The starting design is a nanobody (VHH) that sits against a phage envelope protein from Bacteroidota, making most of its contact through CDR3.

Target sequence: MFTIDQIKAAHEKVKSGADFPNYIQDLINLGVKGYDTIVSDGSVSYLGDNGFAASTEKKYDTLAVAAVANKERFIEFLVMHQDGQTDYYTFCQHAAQCGIAKWRVDIIEMSCTYYDTAENPILIEKIPA

Starting design: QVQLVESGGGVVQPGRSLRLSCAASGFPFRNSARGWYRQAPGKQRELVARISSSGSNINYADSVKGRFTISRDNSKNTMYLQMNSLKPEDTAVYYCAAIYNLAYLGELPYWGQGTQVTVSS

Structure prediction before any mutation:
Amino acid sequence: MFTIDQIKAAHEKVKSGADFPNYIQDLINLGVKGYDTIVSDGSVSYLGDNGFAASTEKKYDTLAVAAVANKERFIEFLVMHQDGQTDYYTFCQHAAQCGIAKWRVDIIEMSCTYYDTAENPILIEKIPA
Amino acid sequence: QVQLVESGGGVVQPGRSLRLSCAASGFPFRNSARGWYRQAPGKQRELVARISSSGSNINYADSVKGRFTISRDNSKNTMYLQMNSLKPEDTAVYYCAAIYNLAYLGELPYWGQGTQVTVSS
């Protein structure tokens, strides 16, 4: 069973986007199958075998997540963020406004999926190997 | 595989020009912002110039304004840095960066291997 401290130690070794495959391998070696980032409070839930999970603390005061997703508006904000035009908290505020409740990294599928409040997939990104 | 390959570095005299290129390949997502960074021995890596994915937003470090020009050709997936009026203080390893703030990765760029620029008499 993995701990948040073990995951933090693995994450601290990442200095470039090119280090991400090594980070994924570190997570695999710890038994992590994926992780959910919760938009409403910024916590991250790391998922393992047999229902095991470990979660980080909330990162910010609760954001209200819109009940109906707006995919096209979300993509606009996502592109802005990816271009460095918004910081992480601003991106989370934009995601909440667009009805995105969480995103999930699936280590087996190597995908990042954005979900609405009803667990519907809104957008899927392929994570490069 | 994601790759960023810099070229165009060299040794030049003060007042001369160089043009750096950065060819990007293997990115499975859309174009992103790009940047040139430099690192002199014993110093931290610093931003030199940044250009948005469309090319419409450009930023320069104060030390290079008016002398350096960043540009990009998205059809070739290549970014450029025209460096005019070079000074010894511009001596550094120059790194190309693809700037992605990816939800699954955090706010970390992808880096090239760097190209040496040396300005001396």

Residues are numbered sequentially along each chain, not by an antibody scheme. The structures and every change in binding are computed predictions, unconfirmed by measurement.

In CDR3, Ala103 lies against the target's Phe91, Trp103 and Tyr114, Tyr104 against its Phe20, Val105, Cys112 and Ile127, and Leu105 against its Phe20. Binder residues 108 to 111 follow the target from Val14 to Ala18. Ala33 in CDR1 and Ser53 in CDR2 hydrogen-bond to target Asp83. Each design is made from, and compared with, the baseline, meaning the best design so far.

Our model estimates that A33D, in CDR1, greatly diminishes binding. Ala33 rests against target Asp83, whereas the variant cannot be placed reliably. Repulsion between neighbouring carboxylates is a likely cause. Ala33 stays.

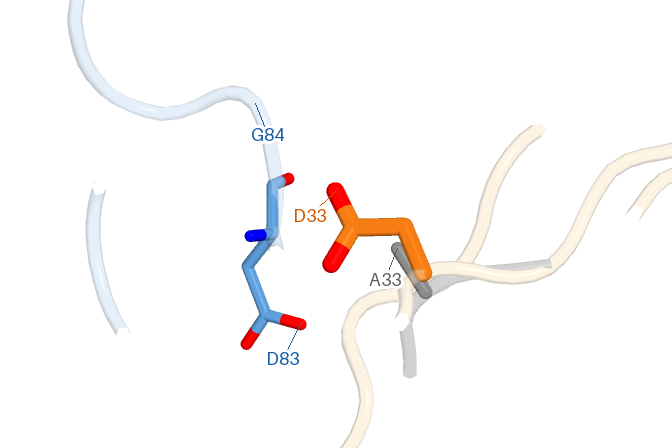
A33D laid onto the baseline pose near target Asp83 and Gly84, with the old side chain gray, the new one orange and target residues blue. Only one of the repeated predictions is pictured each time, with dashes for its possible hydrogen bonds; the text goes by what most predictions agree on, which may be fewer bonds.

Introduce L102F, Y104F, L108Y and Y110N into CDR3, and the prediction is a decline in binding. In the baseline, Leu102 only grazes the target, but Tyr104 covers a hydrophobic patch, Leu108 lines target Val14 to Ser16, and Tyr110 meets target Gly17 and Ala18. The new contacts are uncertain, and no single replacement can be blamed. None is kept.

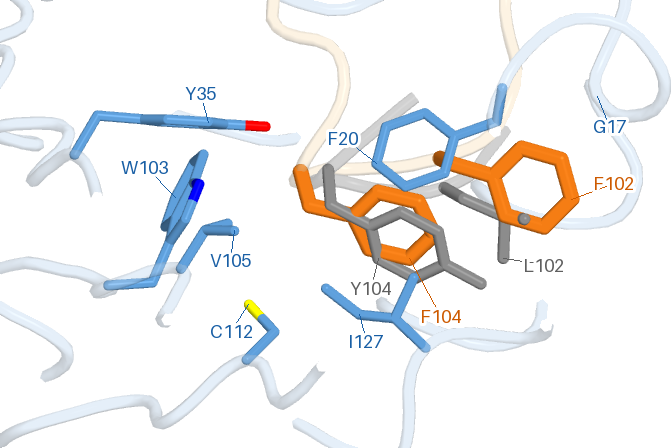
Y104F and L102F, with target residues including Phe20, Tyr35, Val105 and Ile127.

The binder with A103W is predicted to bind far less avidly than the baseline. The methyl group of Ala103 sits among the target's aromatic rings, and with tryptophan there, no dependable binding mode emerges. The pocket probably lacks room for an indole, and the replacement is dropped.

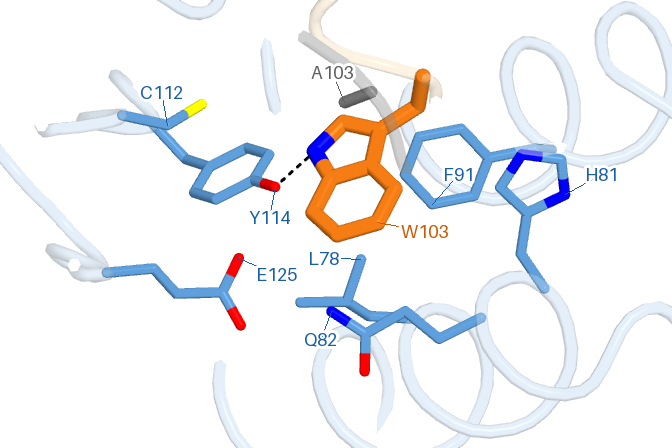
A103W, with target residues including Leu78, His81, Phe91 and Tyr114.

Once L108G is made, binding is expected to decrease relative to the baseline. Leu108 lies along the target loop of Val14, Lys15 and Ser16, while the variant's placement is unclear. Glycine removes the contacting side chain and may also loosen CDR3. Leu108 stays.

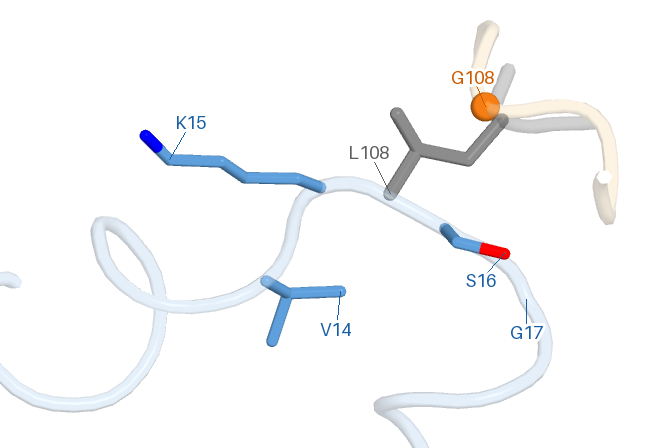
L108G laid onto the baseline pose beside target Val14, Lys15, Ser16 and Gly17.

Within CDR3, the combination of Y100D, N101D and L102I sharply decreases predicted affinity. Tyr100 and Leu102 only brush target Gln82, but Asn101 hydrogen-bonds to the backbone of target His81 and Gln82. The variant has no well-defined fit. Adding charge and losing an amide donor could both hurt, though their effects are not separated. The baseline stands.

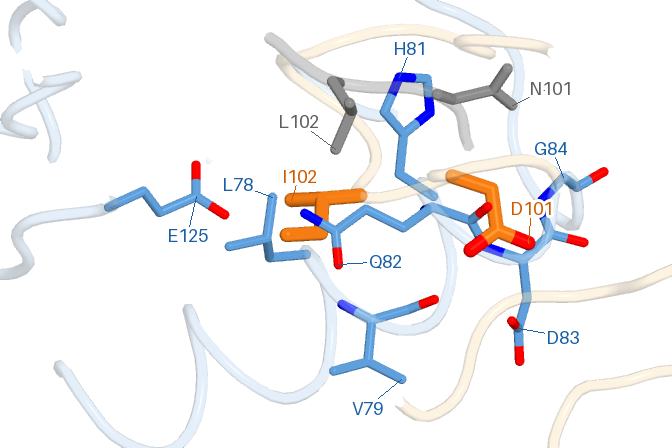
N101D and L102I laid onto the baseline pose, with target residues including His81, Gln82 and Asp83.

Our model estimates that I99V, Y100W and Y104R together weaken binding greatly. Ile99 and Tyr100 hardly reach the target, whereas Tyr104 is central to the interface. Putting charged arginine on its hydrophobic patch is a plausible cause, but the new arrangement is uncertain and the other replacements may contribute. All are discarded.

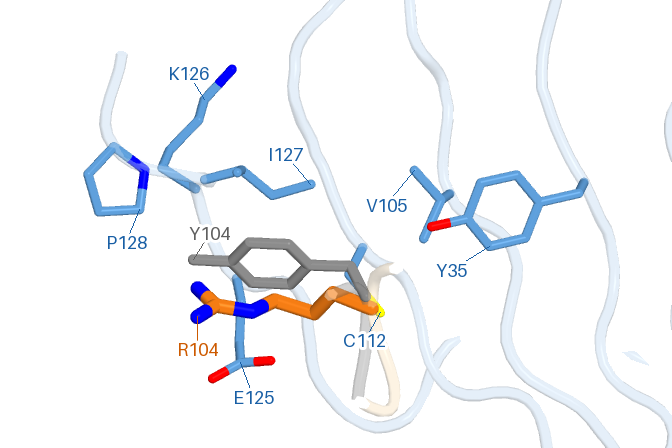
Y104R, with target residues including Tyr35, Val105, Cys112 and Ile127.

Introduce A103P and what you get is an improvement in predicted binding. Proline keeps alanine's contacts with target Phe91 and Trp103, gives up Tyr114, and reaches Leu78 and His81. Its compact ring probably fills the pocket better without the bulk of tryptophan, and may stiffen the loop. Elsewhere, binder Arg30 gains a salt bridge to target Glu125, while binder Tyr104 loses target Phe20 and binder Glu107 lets go of target His81 and Tyr88. This design becomes the baseline.

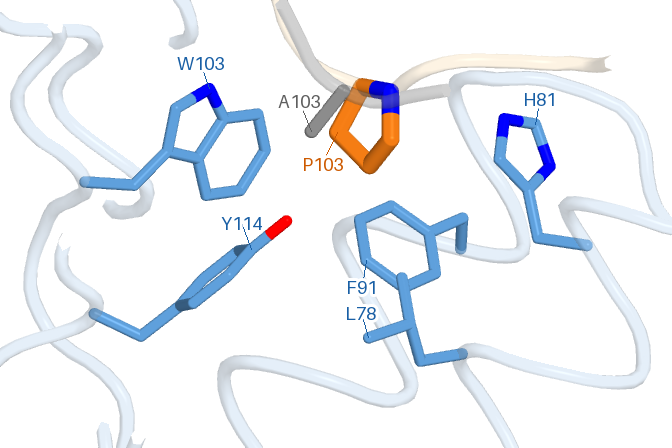
A103P among target Leu78, His81, Phe91, Trp103 and Tyr114.

The binder with A33P, Y104W and L105F is expected to bind more avidly than the baseline. Pro33, lacking an amide hydrogen, gives up the backbone hydrogen bond to target Asp83 but nestles against both it and Gln82. Trp104 retains tyrosine's contacts and adds target Phe20 and Pro128. Phe105 touches target Phe20 and Tyr23, as leucine does in the baseline, and extends over His11 and Val14. Broader hydrophobic coverage probably helps, although this design alone cannot divide the credit. All three replacements carry forward, despite the loss of the binder's Arg30 salt bridge.

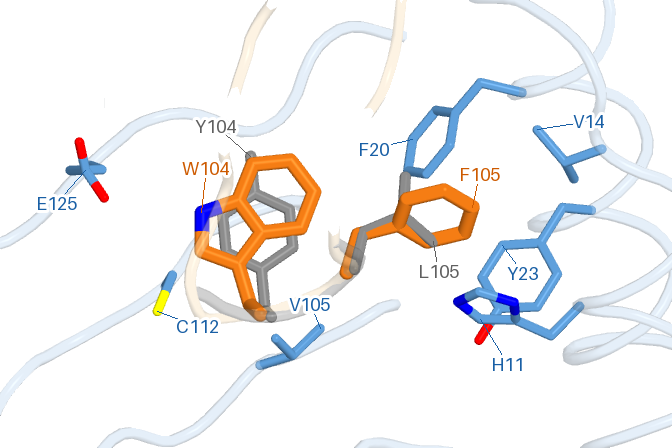
Y104W and L105F, with target residues including His11, Val14, Phe20, Tyr23 and Val105.

With P33M, S53K and Y110Q in place, binding is expected to fall below the baseline. Met33 touches target Asp83 and Gly84 but loses Gln82. Lys53 keeps the backbone hydrogen bond to target Asp83 and loses the one from serine's hydroxyl, with no salt bridge in return. Gln110 trades contact with target Gly17 for a hydrogen bond to the Ala18 backbone. Any of these exchanges could be responsible, and none is kept.

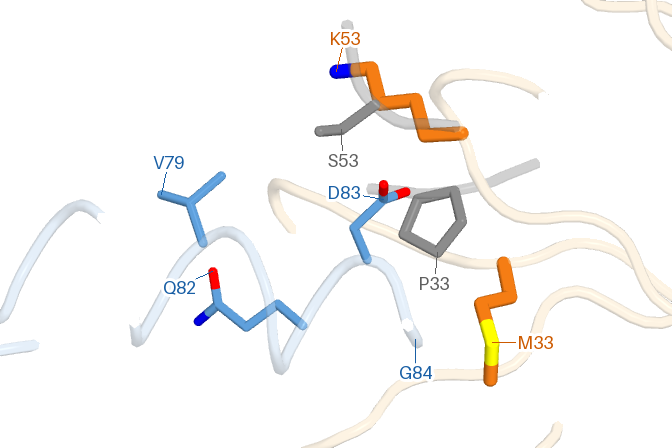
P33M and S53K near target Val79, Gln82, Asp83 and Gly84.

Within the binder, P33E decreases predicted affinity. Glutamate restores the backbone hydrogen bond to target Asp83 but loses proline's close fit against that residue and Gln82. As with A33D, an acid beside the target's aspartate appears unfavorable. Pro33 stays.

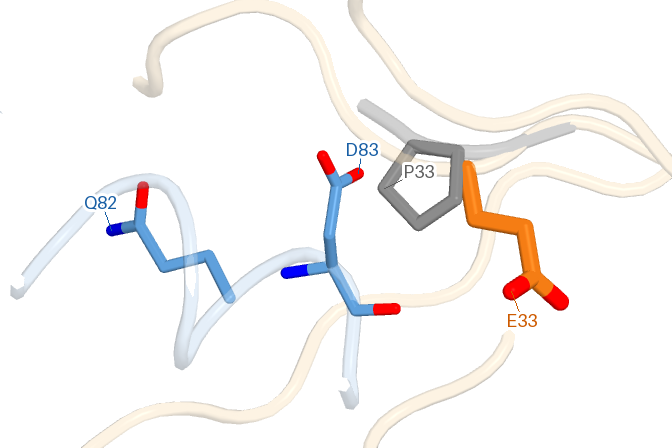
P33E beside target Gln82 and Asp83.

Our model estimates that F105Y diminishes binding. Both rings meet target His11, Val14, Phe20 and Tyr23, so the contacts do not explain the difference. There may be a cost to burying a hydroxyl on this largely nonpolar surface. Phe105 stays.

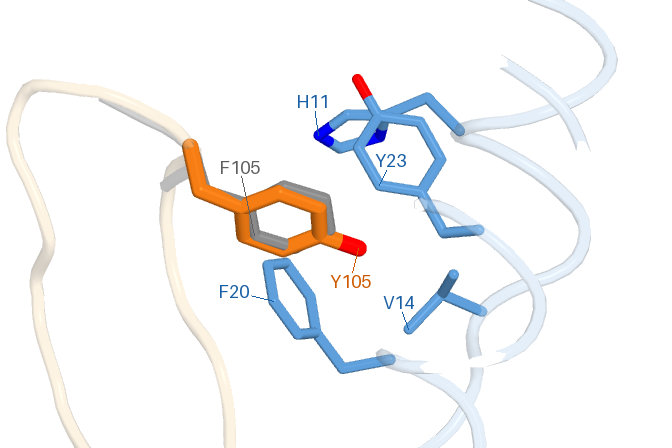
F105Y with target His11, Val14, Phe20 and Tyr23.

Introduce the reversion F105L and the result is a steep decline in predicted binding. Leucine keeps target Phe20, Tyr23 and the backbone hydrogen bond to His11, but its side chain no longer covers His11 or Val14. Binder Trp104 also loses target Pro128. Taken with F105Y, this suggests that the site prefers a ring's reach without a polar tip. Phe105 is retained.

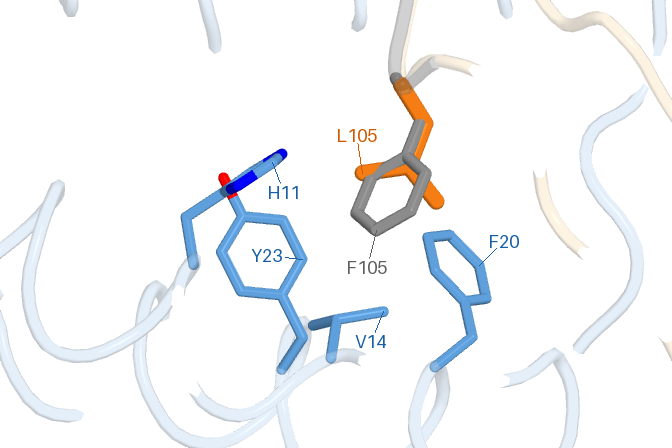
F105L with target His11, Val14, Phe20 and Tyr23.

The binder with P28A, S32N, Y100A and Y110F is predicted to bind much less avidly than the baseline. In CDR1, Ala28 keeps target Lys126 but loses Pro128, and Asn32 loses serine's faint contact with target Asp83. Ala100 and Phe110 touch what their predecessors do. These modest shifts, offset by gains elsewhere, do not readily explain so large a drop. The baseline is unchanged.

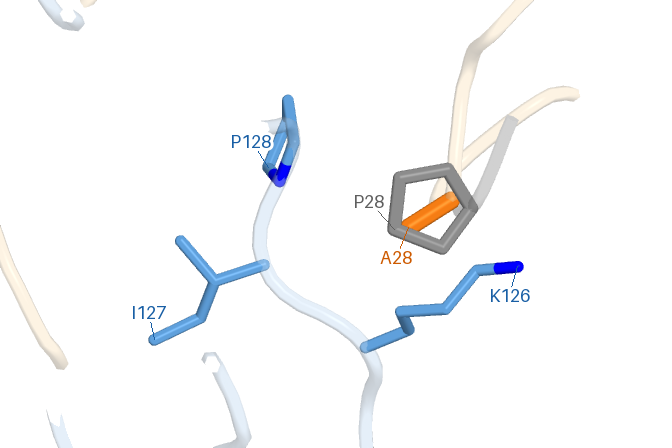
P28A beside target Lys126, Ile127 and Pro128.

Once N57S, W104Y and F105L are combined, binding is expected to decrease sharply. Ser57, in CDR2, loses a glancing contact with target Gln85, Tyr104 falls short of target Pro128, and the Leu105 side chain again misses target His11 and Val14. F105L alone already causes a large predicted loss, so this design says little about tryptophan versus tyrosine at 104. It is set aside.

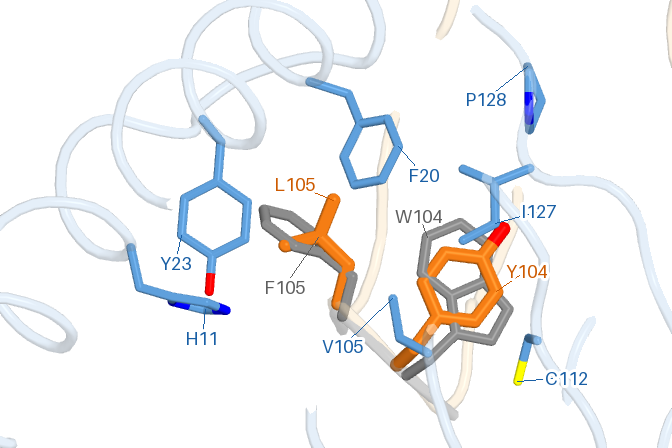
W104Y and F105L, with target residues including His11, Phe20, Tyr23, Ile127 and Pro128.

Within the binder, P103F greatly decreases computed affinity. Proline fits among target Leu78, His81, Phe91 and Trp103, whereas the phenylalanine variant finds no convincing placement. This echoes A103W and again suggests a pocket too tight for an aromatic side chain. Pro103 stays.

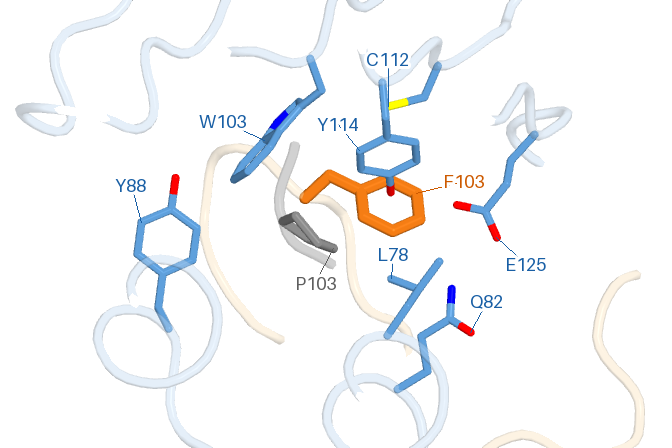
P103F, with target residues including Leu78, Tyr88, Trp103 and Tyr114.

Our model estimates that R30S, N57Y, Y100A and P109F together boost binding. Tyr57 lies against target Gln85, which asparagine only skims. Ser30 and Ala100 give up marginal contacts, and Phe109 loses target Ser16 while keeping the backbone hydrogen bond with Gly17. Elsewhere, binder Asn31 gains target Gln82, binder Ser53 loses its side-chain bond to target Asp83, and binder Trp104 loses target Pro128. The larger surface of Tyr57 may help, but it is not tested alone. All four replacements enter the baseline.

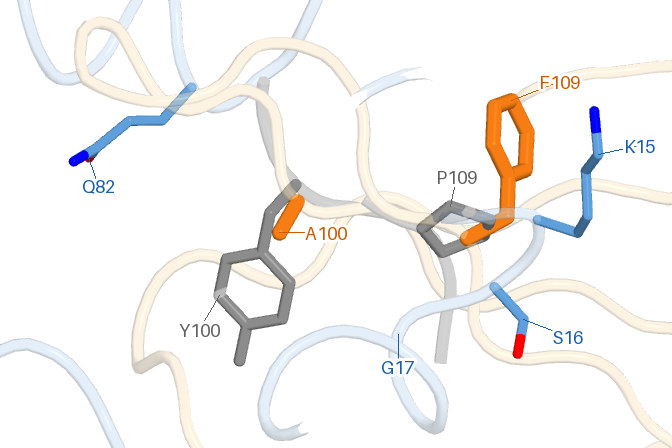
P109F and Y100A with target Lys15, Ser16, Gly17 and Gln82.

Introduce R34M in CDR1 and predicted binding improves. Neither arginine nor methionine makes lasting contact with the target, so the effect is presumably indirect, perhaps through how the binder's loops settle. Binder Ser53 and Trp104 recover the contacts just lost, and framework Trp111 hydrogen-bonds to the backbone of target Lys15. Meanwhile, binder Pro28 and Phe29 leave target Pro128, and binder Asn31 leaves target Gln82. Met34 is kept.

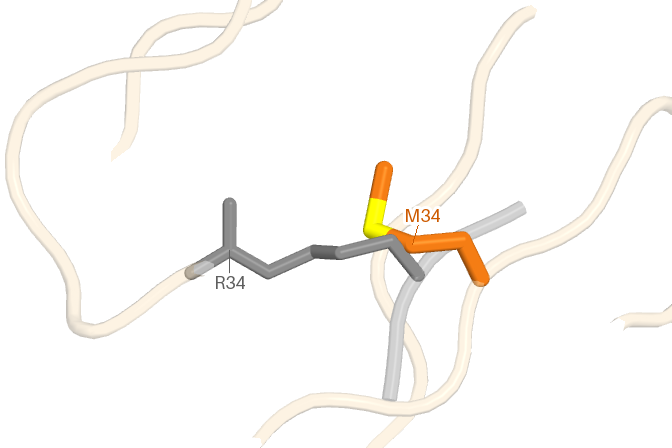
R34M, with no target residue close enough to be drawn.

The best design overall carries R30S, A33P, R34M, N57Y, Y100A, A103P, Y104W, L105F and P109F. It is predicted to bind far better than the starting design, with a confidently modelled interface.

Final design: QVQLVESGGGVVQPGRSLRLSCAASGFPFSNSPMGWYRQAPGKQRELVARISSSGSYINYADSVKGRFTISRDNSKNTMYLQMNSLKPEDTAVYYCAAIANLPWFGELFYWGQGTQVTVSS

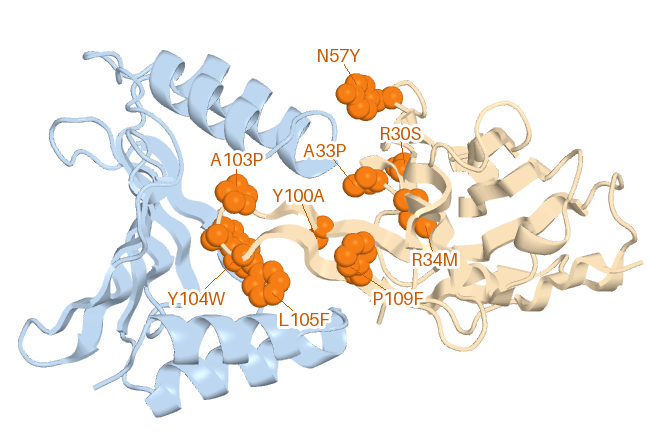
The final complex, with the target pale blue, the binder pale orange and side chains that differ from the start as orange spheres.

Against this target, the predictions favor an interface built on binder positions 103 to 105. Position 103 needs a compact nonpolar residue, with proline the best tried. Position 104 suits a large aromatic over target Phe20, Val105, Cys112 and Ile127, though tryptophan's advantage over tyrosine is not isolated. Position 105 prefers phenylalanine, spanning target His11, Val14, Phe20 and Tyr23.

Around that core, the favored binder has Pro33 and a small hydrogen-bonding Ser53 at target Asp83, a neutral Asn101 at target Gln82, and a hydrophobic Leu108 and the backbone of residue 109 at target Gly17. Binder Tyr57 may add useful contact, and Met34 appears to help indirectly. The predictions argue against acids at 33, bulky aromatics at 103, leucine or tyrosine at 105 and glycine at 108. They also disfavor charge at 101 and 104, although that evidence comes only from combined replacements.